The target is a 3D domain-containing protein from Bacillota.

Target sequence: MPSIDIEDVPVDNDSQLGTYLGKFKITHYCPCAICNGGWGAYTAWAGELIPGQTIAVNPKIIPKLSWVYVDGYGYRHAEDTGSGIGEYHIDMAVPTHSMAVALGVVYKDVYLVE

Starting minibinder sequence: GLRRLIPEVLREYRYYMRRLGSRVSDATAAEIVRAAAEFGFTDAEDAFIVLWVFATNPGLRISRRSVREVTENIRRRR

Backbone model:
């Protein structure tokens, strides 16, 4: 959980973060209904789920297949969705169920990368 | 102990980084795991969580202080 102060590390190439979308509820999920089976989950729009890259979003707020910057997390790709995803909600793909539980729920500023 | 912890965690880390691409070298990953263990995260699952946070958050500076802070934040959530 990234609640610690981060030293100022510039975004690659000093690019703008993009349009500010607001503060989002951040939750975490794993492909974990079958965890330890060795099988990856498939995303709604981008094929196989990639922990550390894939997020599930509400496509009315974060366009499908767009990139966002999430404060404290960095860049993530809107590859997935689900019926439980609220408007200002991002579900972050992580490797394991125990990690999803440990990282919990946080609230972070989100920017659409343009 | 530490001799078994680091290889176990690095094996799992490498598995995920083959697809994602690693920003953290194996040597740096080992140092993060070692520091996590100093702060009480001595089993492979817990140490991997700490390593994962650093490996996937490029804005997070890697230091003994930041490892301590990450472990404390995770511990508070439990």
């Amino acid at each position: 959980m990234p609640s610690i102060d981060i030293e100022d590390v510039p975004v690659d190439n000093d690019s703008q973060l993009g349009t500010y979308l607001g503060k989002f509820k951040i939750t975490h999920y794993c492909p974990c209904a079958i965890c330890n089976g060795g099988w990856g989950a498939y995303t709604a729009w981008a094929g196989e789920l990639i922990p550390g890259q894939t997020i599930a979003v509400n496509p009315k707020i974060i366009p499908k297949l767009s990139w966002v910057y999430v404060d404290g997390y960095g860049y993530r790709h809107a590859e997935d969705t689900g019926s439980g995803i609220g408007e200002y909600h991002i579900d972050m793909a992580v490797p394991t169920h125990s990690m999803a539980v440990a990282l919990g729920v946080v609230y972070k500023d989100v920017y659409l990368v343009e | 102990g530490l001799r078994r912890l680091i290889p176990e965690v690095l094996r799992e880390y490498r598995y995920y980084m083959r697809r994602l691409g690693s920003r953290v070298s194996d040597a740096t990953a080992a140092e993060i795991v070692r520091a996590a263990a100093e702060f009480g995260f001595t089993d492979a699952e817990d140490a991997f969580i700490v390593l994962w946070v650093f490996a996937t958050n490029p804005g997070l500076r890697i230091s003994r202080r930041s490892v301590r802070e990450v472990t404390e934040n995770i511990r508070r959530r439990r």

Every structure and every change in binding described here is a computer prediction, and none has been measured.

What happens when N73D puts a negative charge into the binder's fourth helix? The modelled interaction gets stronger. N73 rests against the target's M1, whereas D73 has no lasting partner. The binder shifts, its E45 loses a hydrogen bond to target S98, and its R77 gains one to target Y73, despite nearing the positive target K108. The benefit may be indirect, with the aspartate steadying R77 a helical turn away. This becomes the working design.

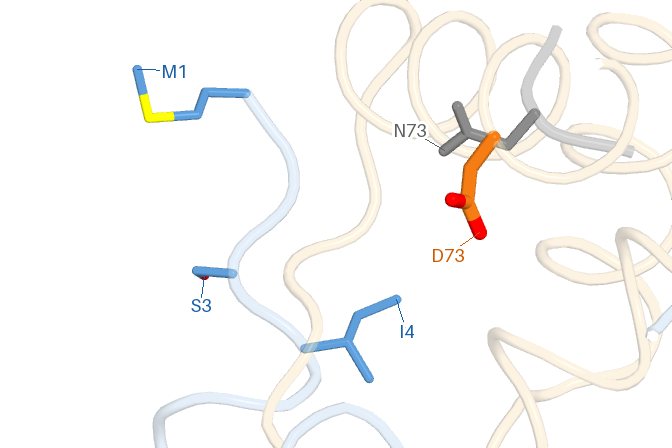
N73D near target M1, S3 and I4, with the old side chain gray, the new one orange and the target's residues blue. These views use one predicted model apiece and draw its polar contacts as dashes; the discussion ignores those that don't recur across predictions.

Can lysine stand in for that arginine, as in R77K? The edit weakens the modelled interaction. R77 hydrogen-bonds to target Y73 and the backbone of L103, and lies against L103 and V106. Lysine keeps only the backbone bond, though the binder's E45 regains S98. The charge is the same, so arginine's longer reach and broad, flat tip probably make the difference. R77 stays.

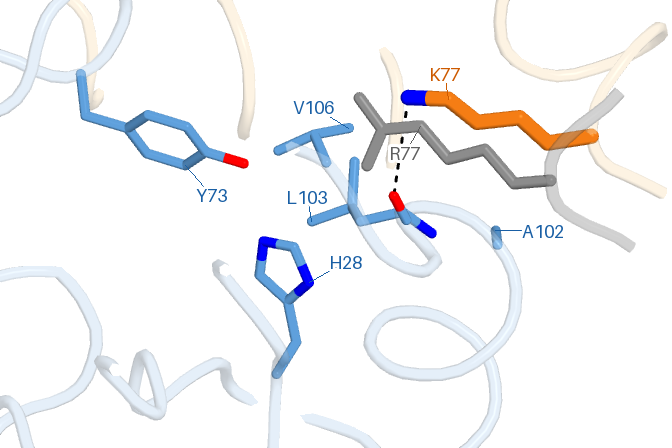
R77K with target Y73, L103 and V106.

What does R61L do in the loop after the binder's third helix? The modelled interaction is about the same. Arginine only grazes target D5, and leucine makes no regular contact. Although the binder moves, the charge here seems to contribute little, and the edit is not kept.

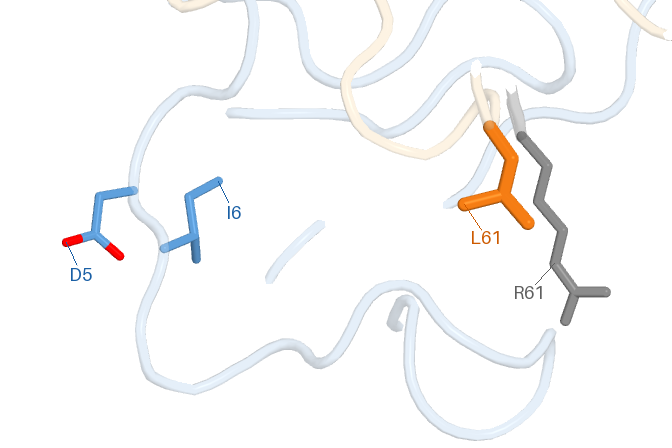
R61L beside target D5 and I6.

And if F48Y adds a hydroxyl to a ring in the third helix? Here the modelled interaction gets weaker. Both rings sit against target P95 and M99, while the binder shifts and its E45 bonds to S98 again. The contacts give no clear cause, though a polar hydroxyl may be poorly suited to this nonpolar patch. The working design keeps F48.

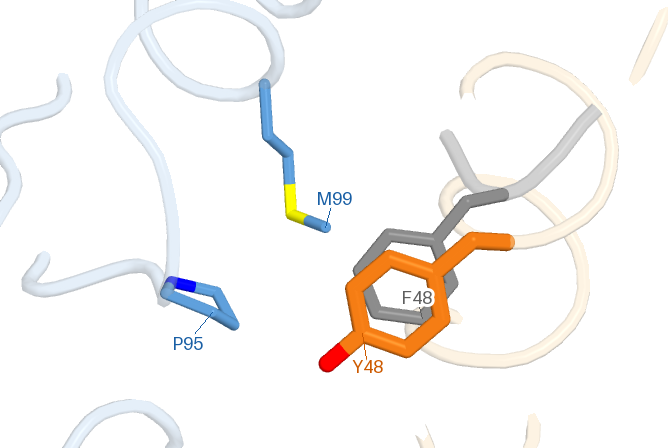
F48Y with target P95 and M99.

How does the first helix take R19Y? A weaker modelled interaction results. R19 lies along the target's E48 and forms a salt bridge with it, while tyrosine finds no steady partner. A neutral ring cannot replace that pairing of opposite charges, which likely explains the loss. Arginine is retained.

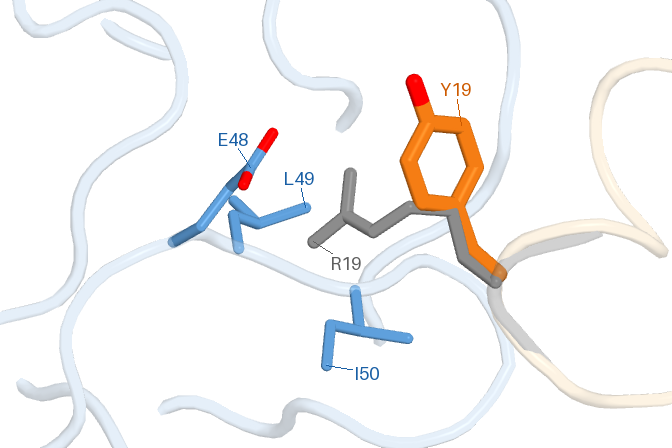
R19Y near target E48, L49 and I50.

Suppose the fourth helix receives E72D and D73N together? The modelled interaction weakens. Neither position holds on to the target before or after, but the binder's R77 loses its hydrogen bond to target Y73 and moves away from K108. That fits the idea that D73 supports R77, although E72D could share the blame. Both edits are dropped.

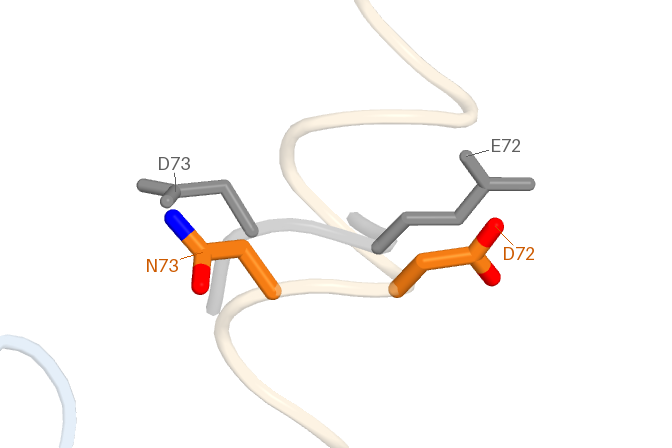
D73N and E72D, with no target residue close enough to be drawn.

What follows from two smaller side chains, W52F in the third helix and R77N in the fourth? The modelled interaction becomes much weaker. Phenylalanine meets the same target residues as tryptophan, P51, G52, P95 and M99, but has less surface to offer. Asparagine bonds to the backbone of target A102 and L103 and still touches L103, yet gives up Y73 and V106. The binder's E45 regains S98 without rescuing the design. Either edit could be costly, and neither is kept.

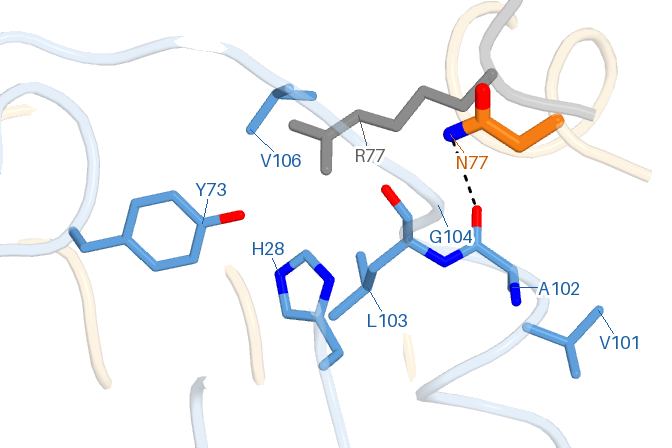
R77N with target Y73, A102, L103 and V106.

What about P58M with R61V, both in the loop after the third helix? The modelled interaction is far weaker, and the binder can no longer be placed reliably. Beforehand, P58 leans on target V9 and R61 brushes D5. Proline restricts the backbone, so its removal may loosen the loop, but valine's effect cannot be separated from it. The working design is unchanged.

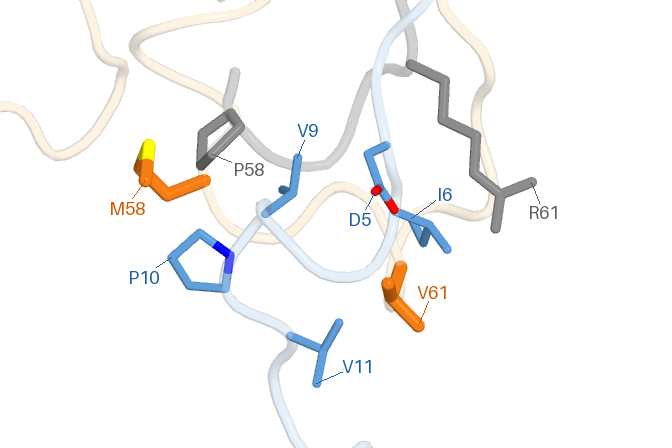
P58M and R61V near target D5, I6, V9 and P10.

Does it matter if I62Q makes that loop more polar? The modelled interaction hardly changes. Isoleucine skims target D5, and glutamine skims I4, D5 and I6. Such glancing contacts seem to count for little, and I62 remains.

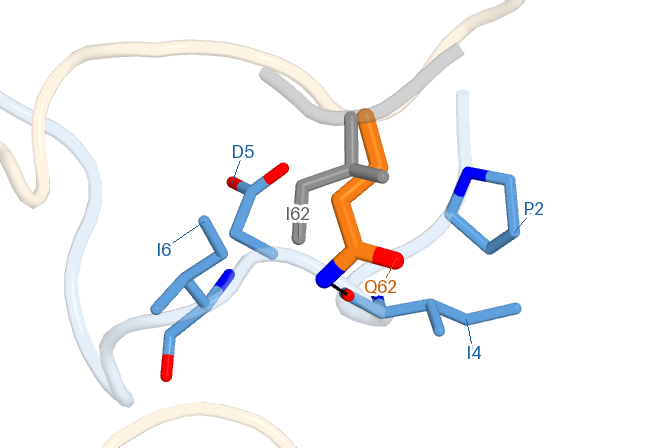
I62Q beside target I4, D5 and I6.

What comes of trimming a carbon from the third helix with I49V? The modelled interaction holds roughly level. Isoleucine touches target M99, while valine touches both M99 and L103. Either branched, nonpolar side chain appears to suit this surface, and the design continues with isoleucine.

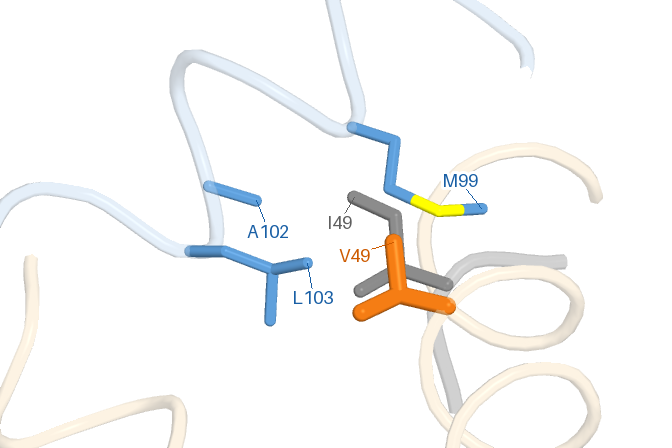
I49V with target M99, A102 and L103.

How do T28F in the second helix and R77L in the fourth fare together? They leave the modelled interaction much weaker, with no trustworthy placement of the binder. T28 has no regular target contact to lose, but R77 does, and leucine's side chain cannot hydrogen-bond to target Y73 or the L103 backbone. That is a plausible cause, though the bulky phenylalanine might also disturb the binder. Both are set aside.

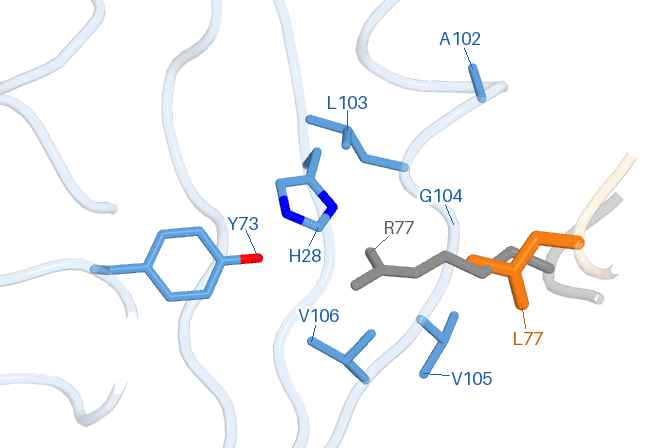
R77L with target Y73, L103 and V106.

Back in the loop, what does the change of branching in I62L bring? The modelled interaction stays much as it is. A faint contact with target D5 gives way to a faint one with I4, and the binder's R78 comes to rest on target A102. As with glutamine, the position looks tolerant, and the edit is not adopted.

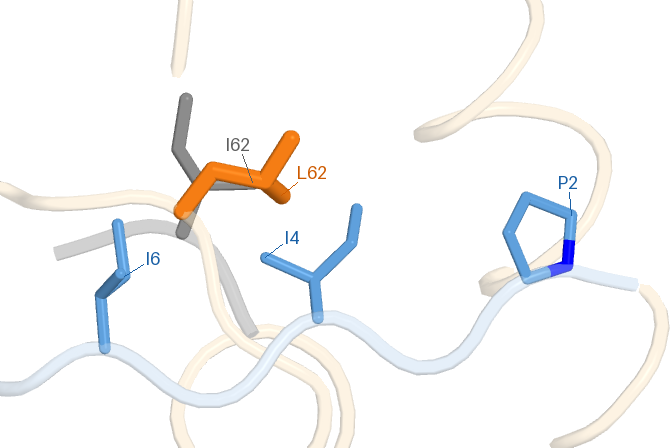
I62L near target P2, I4 and I6.

What if N57S shortens the side chain just past the third helix? The modelled interaction gets weaker. Serine preserves asparagine's hydrogen bond to the backbone of target G72 but loses its contact with target Y73. The binder shifts, bringing its P58 against target G74, and its R77 also lets go of Y73. Serine is probably too short to engage that ring, so N57 stays.

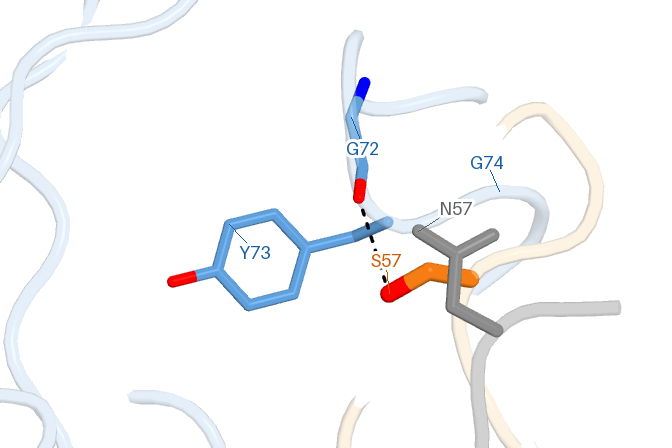
N57S with target G72, Y73 and G74.

Where does enlarging two side chains lead, with F48W in the third helix and N57Q just beyond it? The modelled interaction grows stronger. Tryptophan lies against target M99, though here it lacks phenylalanine's contact with P95. Glutamine stays on target Y73 but surrenders the bond to G72. As the binder resettles, its E45 touches and hydrogen-bonds to target S98 and its I49 reaches A102, while R77 loses its Y73 bond and its packing against L103 and V106. A closer fit of the third helix may outweigh those losses, but neither edit can be credited alone. Both enter the working design.

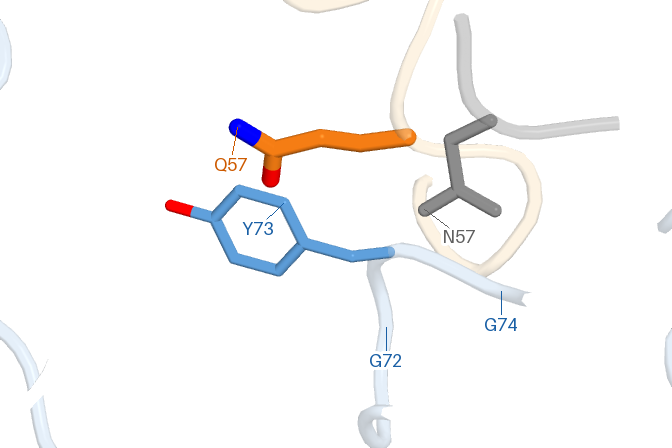
N57Q with target G72, Y73 and G74.

What is the effect of reversing a charge in the first helix with E12R? The modelled interaction strengthens. Neither side chain has a persistent target partner, so the contacts do not explain it. Long-range attraction to a target rich in acidic residues is one possibility. R12 is carried forward.

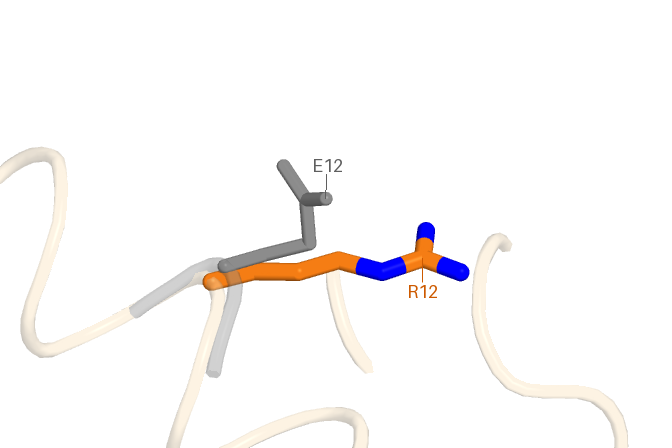
E12R, with no target residue near enough to be shown.

And V24R, in the loop between the first two helices? The modelled interaction is far weaker, and the binder's position becomes uncertain. Valine only brushes target E7. Arginine might seem a natural partner for that acid, but a long, charged side chain may crowd the site or upset the binder's own packing. V24 is kept.

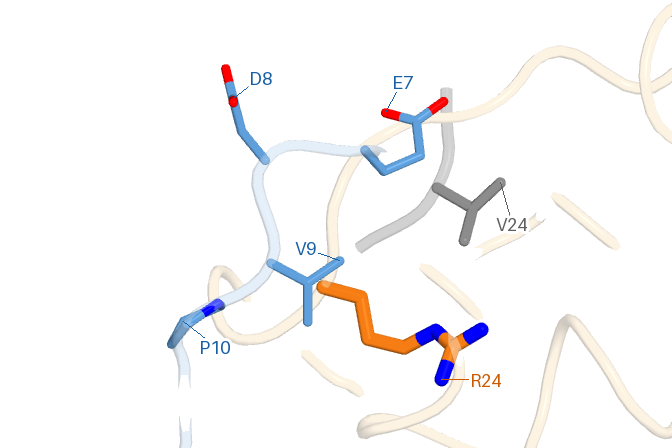
V24R laid onto the earlier design's pose, near target E7, D8, V9 and P10.

What does D26E change in the second helix? The modelled interaction is essentially unaltered. Neither acid engages the target steadily, and the edit only adds a carbon while preserving the charge. The working design keeps D26.

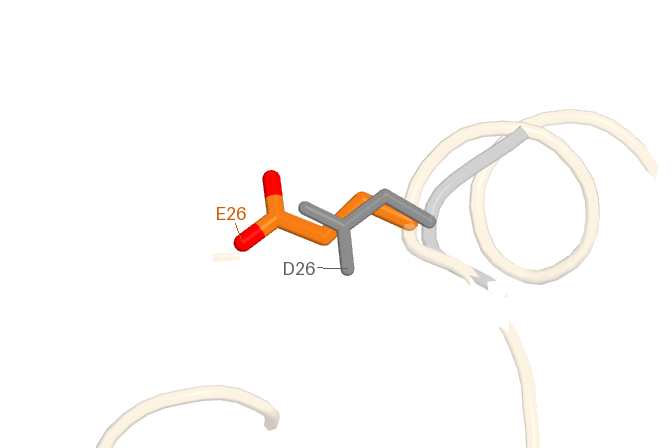
D26E, with no target residue within drawing range.

The best design overall carries E12R, F48W, N57Q and N73D. Its modelled interaction is far stronger than that of the starting binder, and its interface is predicted with confidence.

Final sequence: GLRRLIPEVLRRYRYYMRRLGSRVSDATAAEIVRAAAEFGFTDAEDAWIVLWVFATQPGLRISRRSVREVTEDIRRRR

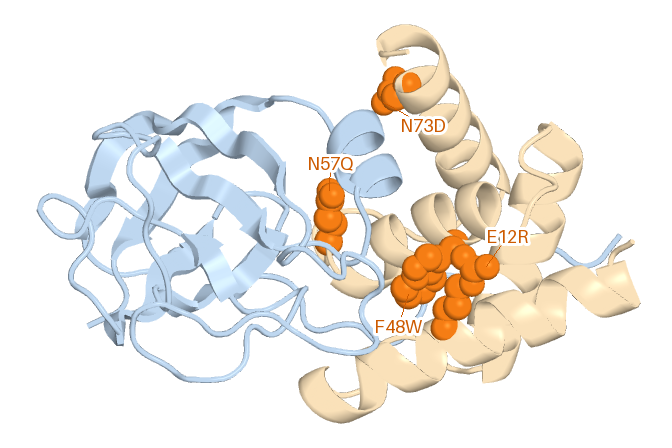
The whole final complex, with the target pale blue, the binder pale orange and the side chains that differ from the start as orange spheres.

So what does this target want from a binder? The predictions favor large, mostly nonpolar rings over the target's P51, G52, V94, P95 and M99. In the final complex, the binder's W52 spans that patch, W48 meets both P95 and M99, and Y16 lies against P51 and P95. Beside them, a branched nonpolar residue at binder position 49 suits target M99 and A102, and the binder's L20 covers target G52.

Around this core, the predictions favor arginine at binder position 19, paired with target E48, and at 77, bonded to the backbone of target L103. Binder position 57 appears to need enough length to reach target Y73, which P58 also touches. The binder's E45 bonds to target T96 and S98, although the S98 bond also appears in designs predicted to be weaker. Backbone bonds from the binder's T56 to target R76 and from G59 to target G72 secure the edge of the site. D73 and R12 are favored without steady target contacts of their own, while binder positions 26, 61 and 62 tolerate the single edits tried.

The predictions argue against tyrosine at binder positions 19 or 48, serine at 57, arginine at 24 and replacing R77. More tentatively, since they were changed only alongside other residues, W52 and P58 are best left in place.